# Designing a minibinder against a Clostridium peptidylprolyl isomerase

A loop phenylalanine, flanked by arginine and proline, marks this site on the target, a peptidylprolyl isomerase from Clostridium. Helices supply the rest of the surface facing the 67-residue minibinder. All structures and binding effects here are computed, and confirming them would take experiments.

Target sequence: MENKVLAIVNGGKITEKDIERSLLRFPQETQDHYKTEEGKKEFLDQMINFELIYNYALDGDMKSDADYIEQMHLIEKDILIQTGVKNIMSDINITEEELENYYKENIQMFKSEETASAKHILVDTLEQMKEIKLEITNGMSFEEAAKKYSKCPSAAQGGSLGSFTRGRMVPEFEKVAFELKVGEISEPVKTQFGYHLIQLDEKSAGNVKTLEESRPMIAENISHQKQNEKYISTVTELKDKYKVEIK

Starting binder: MSKEKEELYKKFIKAHDEKLEELEEELENLPPGYIIEVIKLANEIRERKIGYFMLILMYIYDKLKSQ

The two are predicted to dock like this:
């Protein structure tokens, strides 16, 4: 689309691109209002007012105002620092080899979590657990046994622990829970808390995201690592180039 | 200024306040190693503060123009 001139204020042009650029400063719903044909005319009226104020400021030599000069100096310095940082980062490249190595070395990160849903009973002694297991074998439900005998707060929910992933339970419990078949009740499991009896209710196998599926996340992680390394190395190098005195 | 236009400006000002608050919270929560993201977010916040200034002046002008 051609960049149409919509108004001229003291020789300065206000174009459709000027309106579009200015609208980017607003939330989307405000932009949507002013992008209509009627809305553009309303916004143009406001842009003309701003241009008039700009011309008034120029004619009044307000660039000579001490406050203006100080603010422009500070802003210029800030923008130049940002420009320098962007330039420092501009030669960061991520190779295909780096993506592949990251994926291979961190393969556990790309496994969607295997989940298990289980119930358990916790008691102090193996002898108690053997008696409880016998009662279950003889017809007591696991849930009733948990409510009756378990020392864990989960007893109130029939021993239910809900869904969990690896890394959430103590290692001895976790190993057994993930090795059970659905519906299976374990042998007694010793942990630091006592003896557990575990019944697996459900298991959902994880999957492994491919490199291609993971590429955006891997690229982001490598990019951030390289940005940090580049910043530190560049600042260290610049301290050798420029004199620094702390007073 | 019509009642509808007054309510429209109030809606725009509120949306702008909420977006600025969201962006400032996002900036505050960024991890220290996100240099380019910090620059982009800081620049977006600056641009939106300019937009807020413009929106307030637009509101004042339309309100007083109708008097």
């Amino acid at each position: 689309m051609e960049n149409k001139v919509l108004a001229i204020v003291n020789g300065g042009k206000i174009t459709e691109k000027d309106i579009e650029r200015s609208l980017l400063r607003f939330p989307q719903e405000t932009q949507d209002h002013y992008k209509t044909e009627e809305g553009k005319k309303e916004f143009l009226d406001q842009m003309i007012n701003f241009e008039l104020i700009y011309n008034y400021a120029l004619d009044g030599d307000m660039k000579s105002d001490a406050d203006y000069i100080e603010q422009m100096h500070l802003i210029e310095k800030d923008i130049l620092i940002q420009t320098g940082v962007k330039n420092i980062m501009s030669d960061i490249n991520i190779t295909e080899e780096e993506l592949e190595n990251y994926y291979k070395e961190n393969i556990q990160m790309f496994k969607s979590e295997e989940t298990a849903s289980a119930k358990h009973i916790l008691v102090d002694t193996l002898e108690q657990m053997k008696e409880i297991k016998l009662e279950i074998t003889n017809g007591m439900s696991f849930e009733e046994a948990a409510k009756k005998y378990s020392k864990c707060p989960s007893a109130a929910q029939g021993g239910s622990l809900g869904s969990f992933t690896r890394g959430r339970m103590v290692p001895e419990f976790e190993k057994v829970a993930f090795e059970l078949k659905v519906g299976e009740i374990s042998e007694p499991v010793k942990t630091q808390f006592g003896y557990h009896l575990i019944q697996l209710d459900e298991k959902s196998a994880g999957n492994v995201k491919t490199l291609e599926e993971s590429r955006p996340m891997i690229a982001e992680n490598i990019s951030h690592q390289k940005q940090n390394e580049k910043y530190i190395s560049t600042v260290t190098e610049l301290k050798d180039k420029y004199k620094v005195e702390i007073k | 200024m019509s009642k509808e236009k007054e309510e429209l400006y109030k809606k725009f000002i509120k949306a702008h306040d909420e977006k600025l608050e969201e962006l400032e919270e996002e900036l505050e929560n960024l991890p220290p190693g996100y240099i380019i993201e910090v620059i982009k977010l800081a620049n977006e916040i600056r641009e939106r503060k300019i937009g807020y200034f413009m929106l307030i002046l637009m509101y004042i002008y339309d309100k007083l123009k109708s008097q």

Each variant makes substitutions in the current lead, initially the starting binder, and is compared with it. Substitutions carry forward only where stated.

## Leu8→Ile + Phe12→Leu + Tyr61→His

Together, these substitutions are predicted to weaken binding. In the binder's first helix, Ile8 still meets target His33, but Leu12 keeps only target Thr30 and His33, giving up Glu29 and Tyr34. In the second helix, His61 just grazes target Asn49. Reduced coverage by smaller side chains may be responsible.

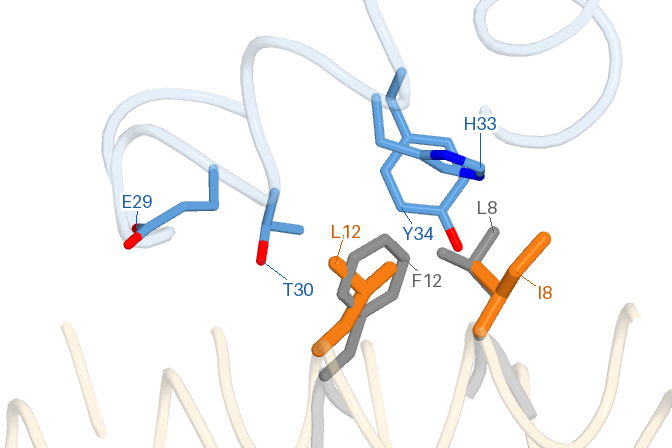
Phe12→Leu and Leu8→Ile, with old side chains gray, new ones orange, and target Glu29, Thr30, His33 and Tyr34 blue. Only one of the repeated predictions is pictured each time, with dashes for its possible hydrogen bonds; a bond that most other predictions lack is treated as absent in the text.

## His16→Asn

The modelled interaction gets weaker with His16→Asn. Asparagine still lies against target Pro27, but neighbouring binder Ala15 loses its contact there. A ring may cover the proline better than a small polar amide.

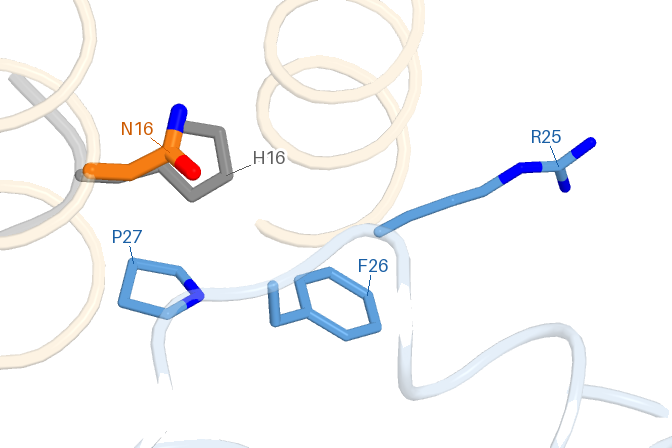
His16→Asn beside target Arg25, Phe26 and Pro27.

## Glu47→Leu + Met58→Phe

Predicted binding is essentially unchanged by this second-helix pair. Leu47 replaces a salt bridge to target Arg25 with packing. Phe58 retains methionine's contacts with target Tyr34, Phe43, Gln46 and Phe50, adding Phe26 and a backbone hydrogen bond to Gln46. Gains and losses may cancel.

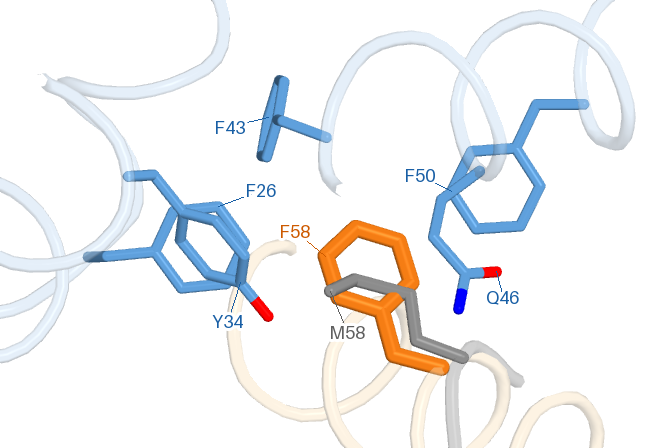
Met58→Phe among target Phe26, Tyr34, Phe43, Gln46 and Phe50.

## Glu47→Asp + Tyr61→Leu

This variant is predicted to bind far worse, and cannot be placed reliably on the target. Shorter aspartate might strain the salt bridge to target Arg25, while leucine removes the ring that rests on target Asn49. Neither explanation can be checked against new contacts.

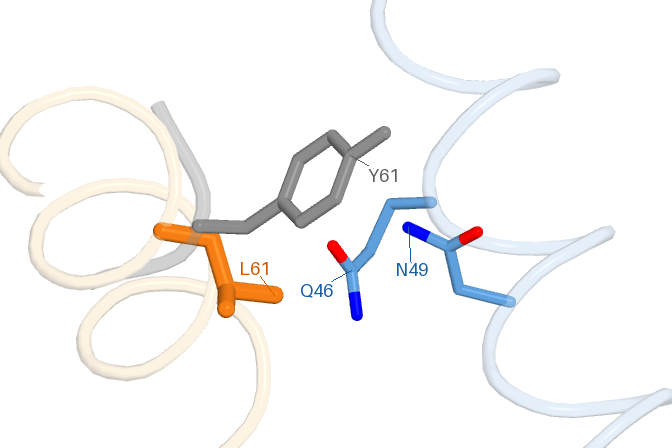
Tyr61→Leu with target Gln46 and Asn49.

## Tyr9→Ile + Phe12→Leu + Met54→Phe

The modelled interface deteriorates sharply, leaving no trustworthy arrangement. The binder's first helix loses two rings near target Tyr34, and a rigid ring replaces the flexible methionine that meets target Phe26 and Phe50. Lost packing and crowding are both plausible causes.

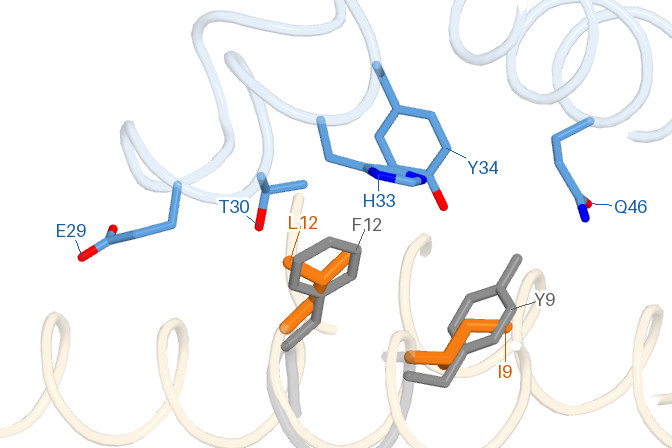
Phe12→Leu and Tyr9→Ile with target Glu29, Thr30, His33, Tyr34 and Gln46.

## Ile39→Phe + Met54→Phe + Met58→Gly

Predicted binding is greatly reduced, and the binder's position becomes uncertain. Glycine removes the side chain nestled among target Tyr34, Phe43 and Phe50, and tends to destabilize helices. The two added rings could also contribute.

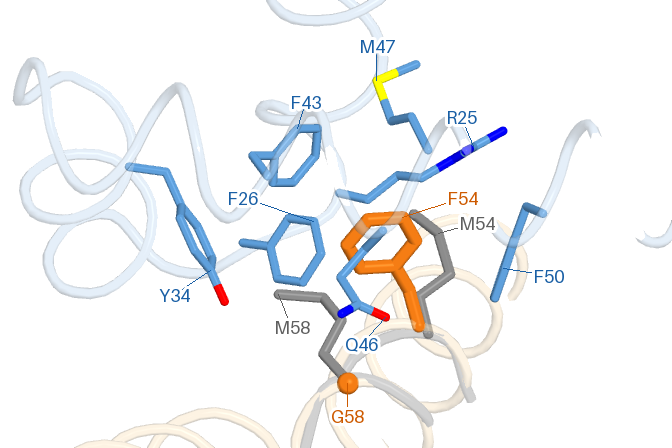
Met54→Phe and Met58→Gly with target residues including Phe26, Tyr34, Phe43 and Phe50.

## His16→Phe + Tyr61→Asn

With this pair, the modelled interaction stays about as strong. Phe16 extends beyond target Pro27 to Arg25 and Phe26, whereas Asn61 scarcely reaches target Asn49. Broader coverage at one position may offset the loss at the other.

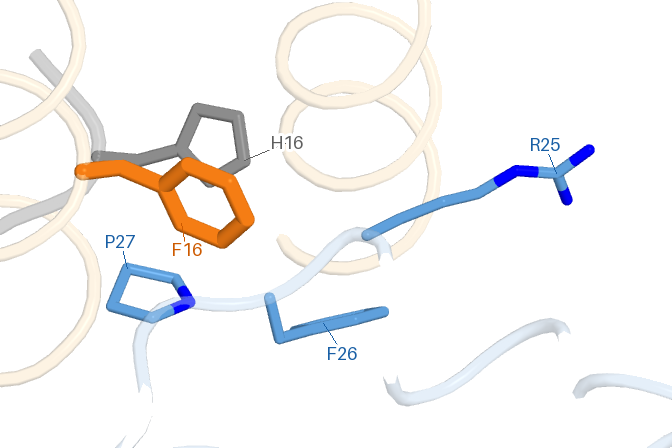
His16→Phe beside target Arg25, Phe26 and Pro27.

## Ala15→Leu + Arg48→Phe

These substitutions are predicted to strengthen binding, and both enter the current lead. In the second helix, Phe48 exchanges arginine's hydrogen bond to the target Phe26 backbone for packing across Arg25, Phe26 and Pro27. Binder position 15 shifts from target Pro27 to Glu29. An aromatic face plausibly suits the nonpolar loop, though neither substitution is tested alone.

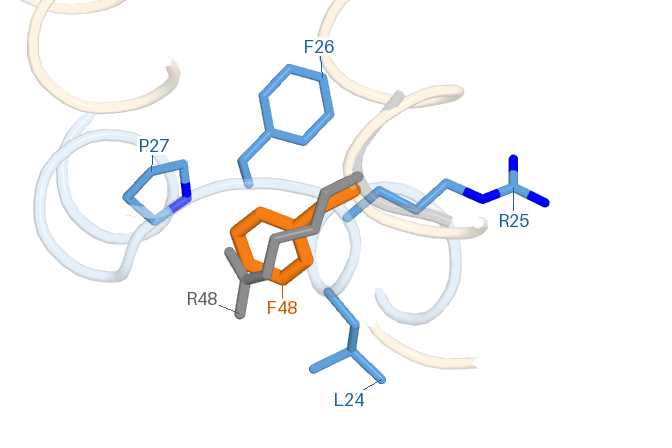
Arg48→Phe beside target Leu24, Arg25, Phe26 and Pro27.

## Tyr52→Lys

The modelled interface improves with Tyr52→Lys, which carries forward. Neither residue at this second-helix position contacts the target consistently. Elsewhere, binder Gly33 gains a backbone hydrogen bond to target Asn228, and binder Ile36 leaves target Lys86. The effect seems indirect, and the contacts do not clearly explain it.

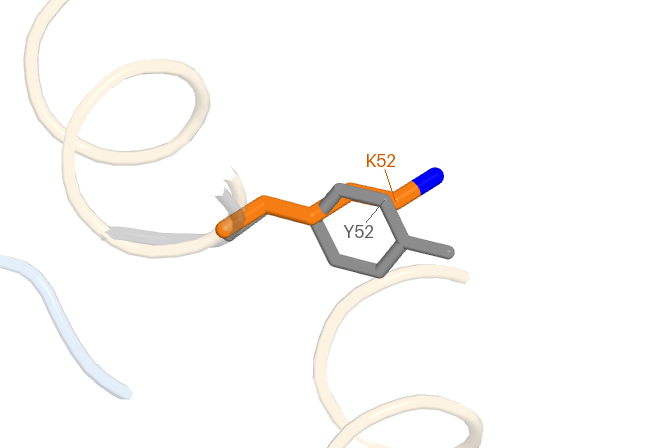
Tyr52→Lys, with no target residue near enough to show.

## Lys5→Glu + Ile35→Asp + Phe48→Ile

The modelled interaction gets much weaker with this combination. Glu5 puts negative charge near target Glu42. Asp35 abandons isoleucine's packing against target Met89 and Tyr231 and hydrogen-bonds to His224 instead. Ile48 loses the target loop, only brushing Arg25. Repulsion and lost nonpolar contact probably combine.

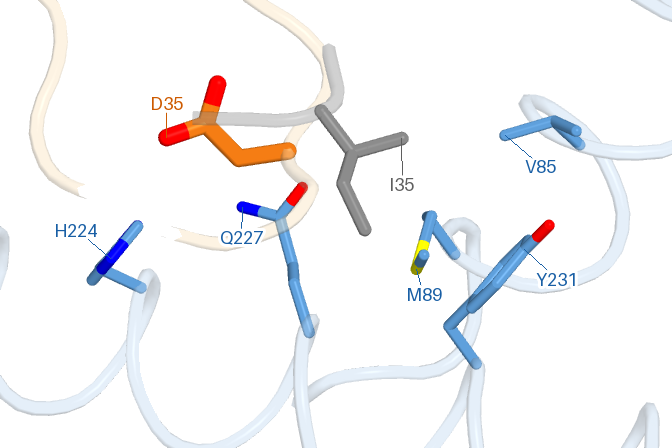
Ile35→Asp among target Val85, Met89, His224, Gln227 and Tyr231.

## Lys40→Asp

Lys40→Asp leaves predicted binding about the same. Aspartate forms a salt bridge with target Lys86 where lysine had no lasting partner, and binder Ile36 regains contact there, but binder Gly33 loses its hydrogen bond. The bridge may only repay the cost of displacing water.

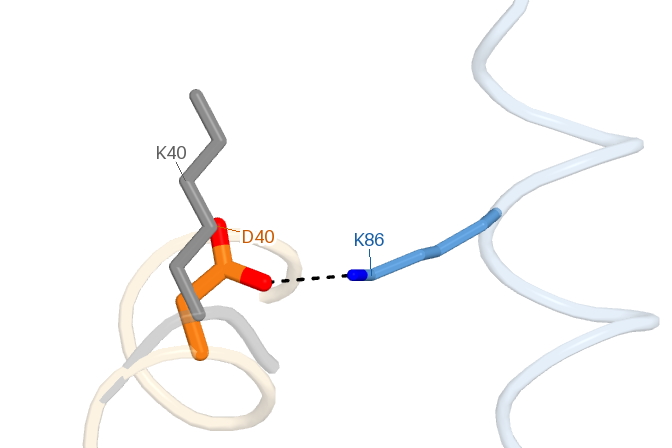
Lys40→Asp beside target Lys86.

## Glu18→Lys + Ile36→Leu + Ala42→Val

This variant is predicted to bind better and becomes the current lead. Early in the second helix, Leu36 keeps isoleucine's contacts with target Met89 and Gln227 and adds Lys86, although binder Gly33 loses its hydrogen bond. Leucine's shape may fit better, but Lys18 and Val42, which like their predecessors lack stable target contacts, could help indirectly.

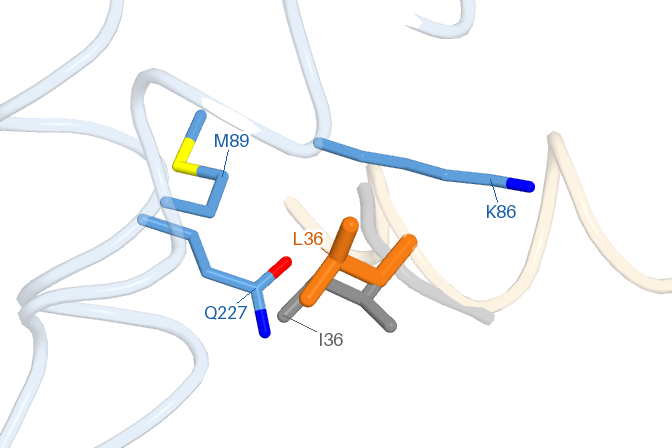
Ile36→Leu with target Lys86, Met89 and Gln227.

## Val42→Gln + Met58→Thr

Predicted binding is reduced by this pair. Gln42 only skims target Gln82, while Thr58 keeps target Gln46 but loses Tyr34, Phe43 and Phe50. Binder Leu8, Phe12 and Met54 also lose contacts. Threonine is probably too short and polar for this aromatic patch.

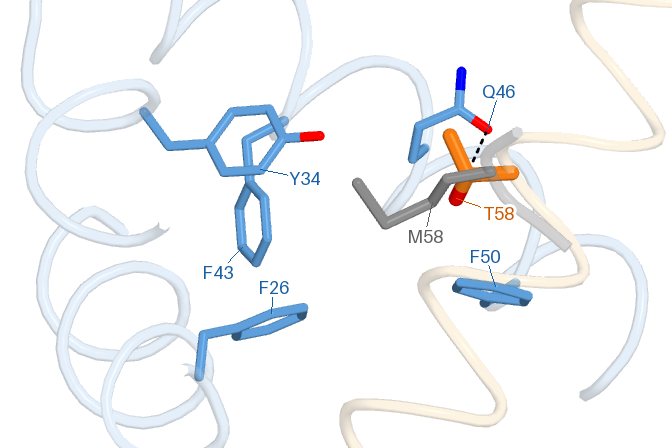
Met58→Thr among target Phe26, Tyr34, Phe43, Gln46 and Phe50.

## Leu8→Gly

Leu8→Gly makes little difference to predicted binding. Its packing against target His33 disappears, suggesting that this contact is dispensable, perhaps because binder Phe12 also covers that histidine.

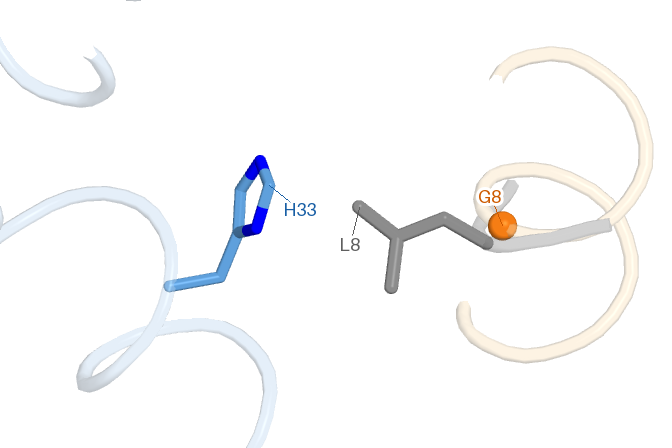
Leu8→Gly beside target His33.

## Tyr34→Gln + Ile39→Phe + Tyr61→Asn

The modelled interface deteriorates with these substitutions. In the binder's loop, Gln34 preserves the hydrogen bond and packing with target His224, and binder Phe39 still meets target Gln82 and Val85. Asn61 largely withdraws from target Asn49, and binder Asp62 loses its hydrogen bond to target Gln46. These losses may outweigh new packing elsewhere on target Phe43 and Phe50.

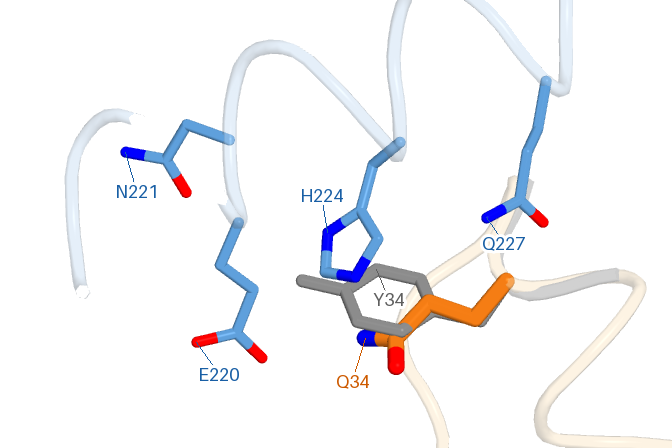
Binder Tyr34→Gln with target Glu220, Asn221, His224 and Gln227.

## Tyr9→Ile

Tyr9→Ile is predicted to weaken binding. Tyrosine lightly contacts target Tyr34 and Gln46, and isoleucine only the former. Such marginal contacts do not readily explain the result.

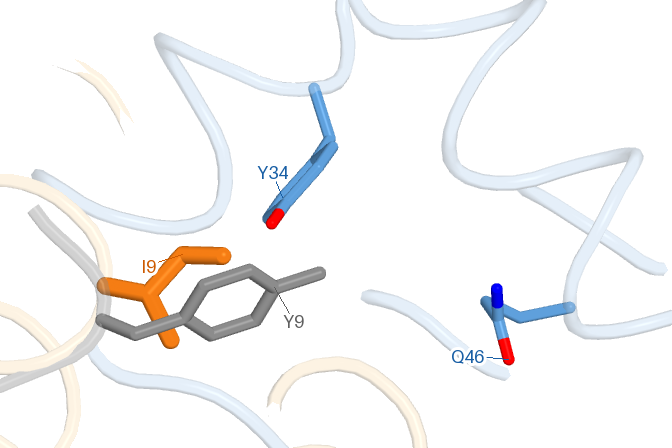
Tyr9→Ile near target Tyr34 and Gln46.

## What this target wants from a binder

The best design carries Ala15→Leu + Glu18→Lys + Ile36→Leu + Ala42→Val + Arg48→Phe + Tyr52→Lys. It is predicted to bind far better than the start, with a confidently modelled interface.

Final binder: MSKEKEELYKKFIKLHDKKLEELEEELENLPPGYILEVIKLVNEIREFKIGKFMLILMYIYDKLKSQ

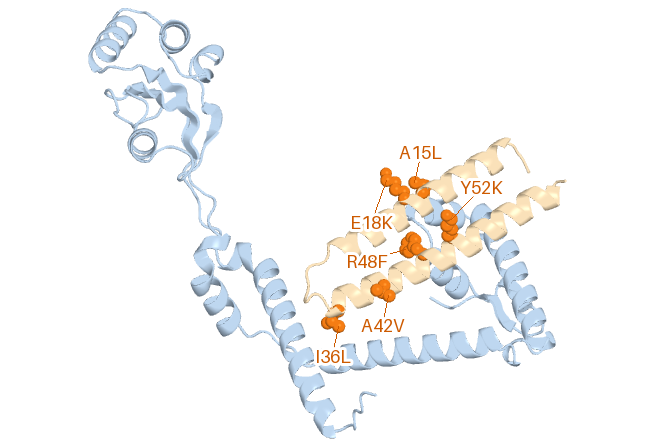
The final complex, with the target pale blue, the binder pale orange and substituted side chains as orange spheres.

The predictions favor broad nonpolar coverage around target Phe26, with an aromatic ring at binder position 48, a ring at 16, and Met54 and Leu55 alongside. Binder position 58 suits a large hydrophobic side chain, methionine or phenylalanine, reaching target Tyr34, Phe43 and Phe50. Binder Tyr9 and Phe12 appear worth keeping aromatic.

A second patch favors aliphatic residues at binder positions 35, 36 and 39, against target Val85, Lys86, Met89 and Tyr231. Polar contacts complete the model: binder Tyr34 and Glu37 meet target His224, while binder Asn43, Glu47 and Asp62 pair with target Gln82, Arg25 and Gln46, respectively.

In the binder, the predictions disfavor asparagine at 16 and isoleucine at 9. Combined substitutions also argue, less directly, against small residues at 58, phenylalanine at 54, leucine at 12, isoleucine at 48, negative charge at 5 or 35, and Asp47 paired with Leu61.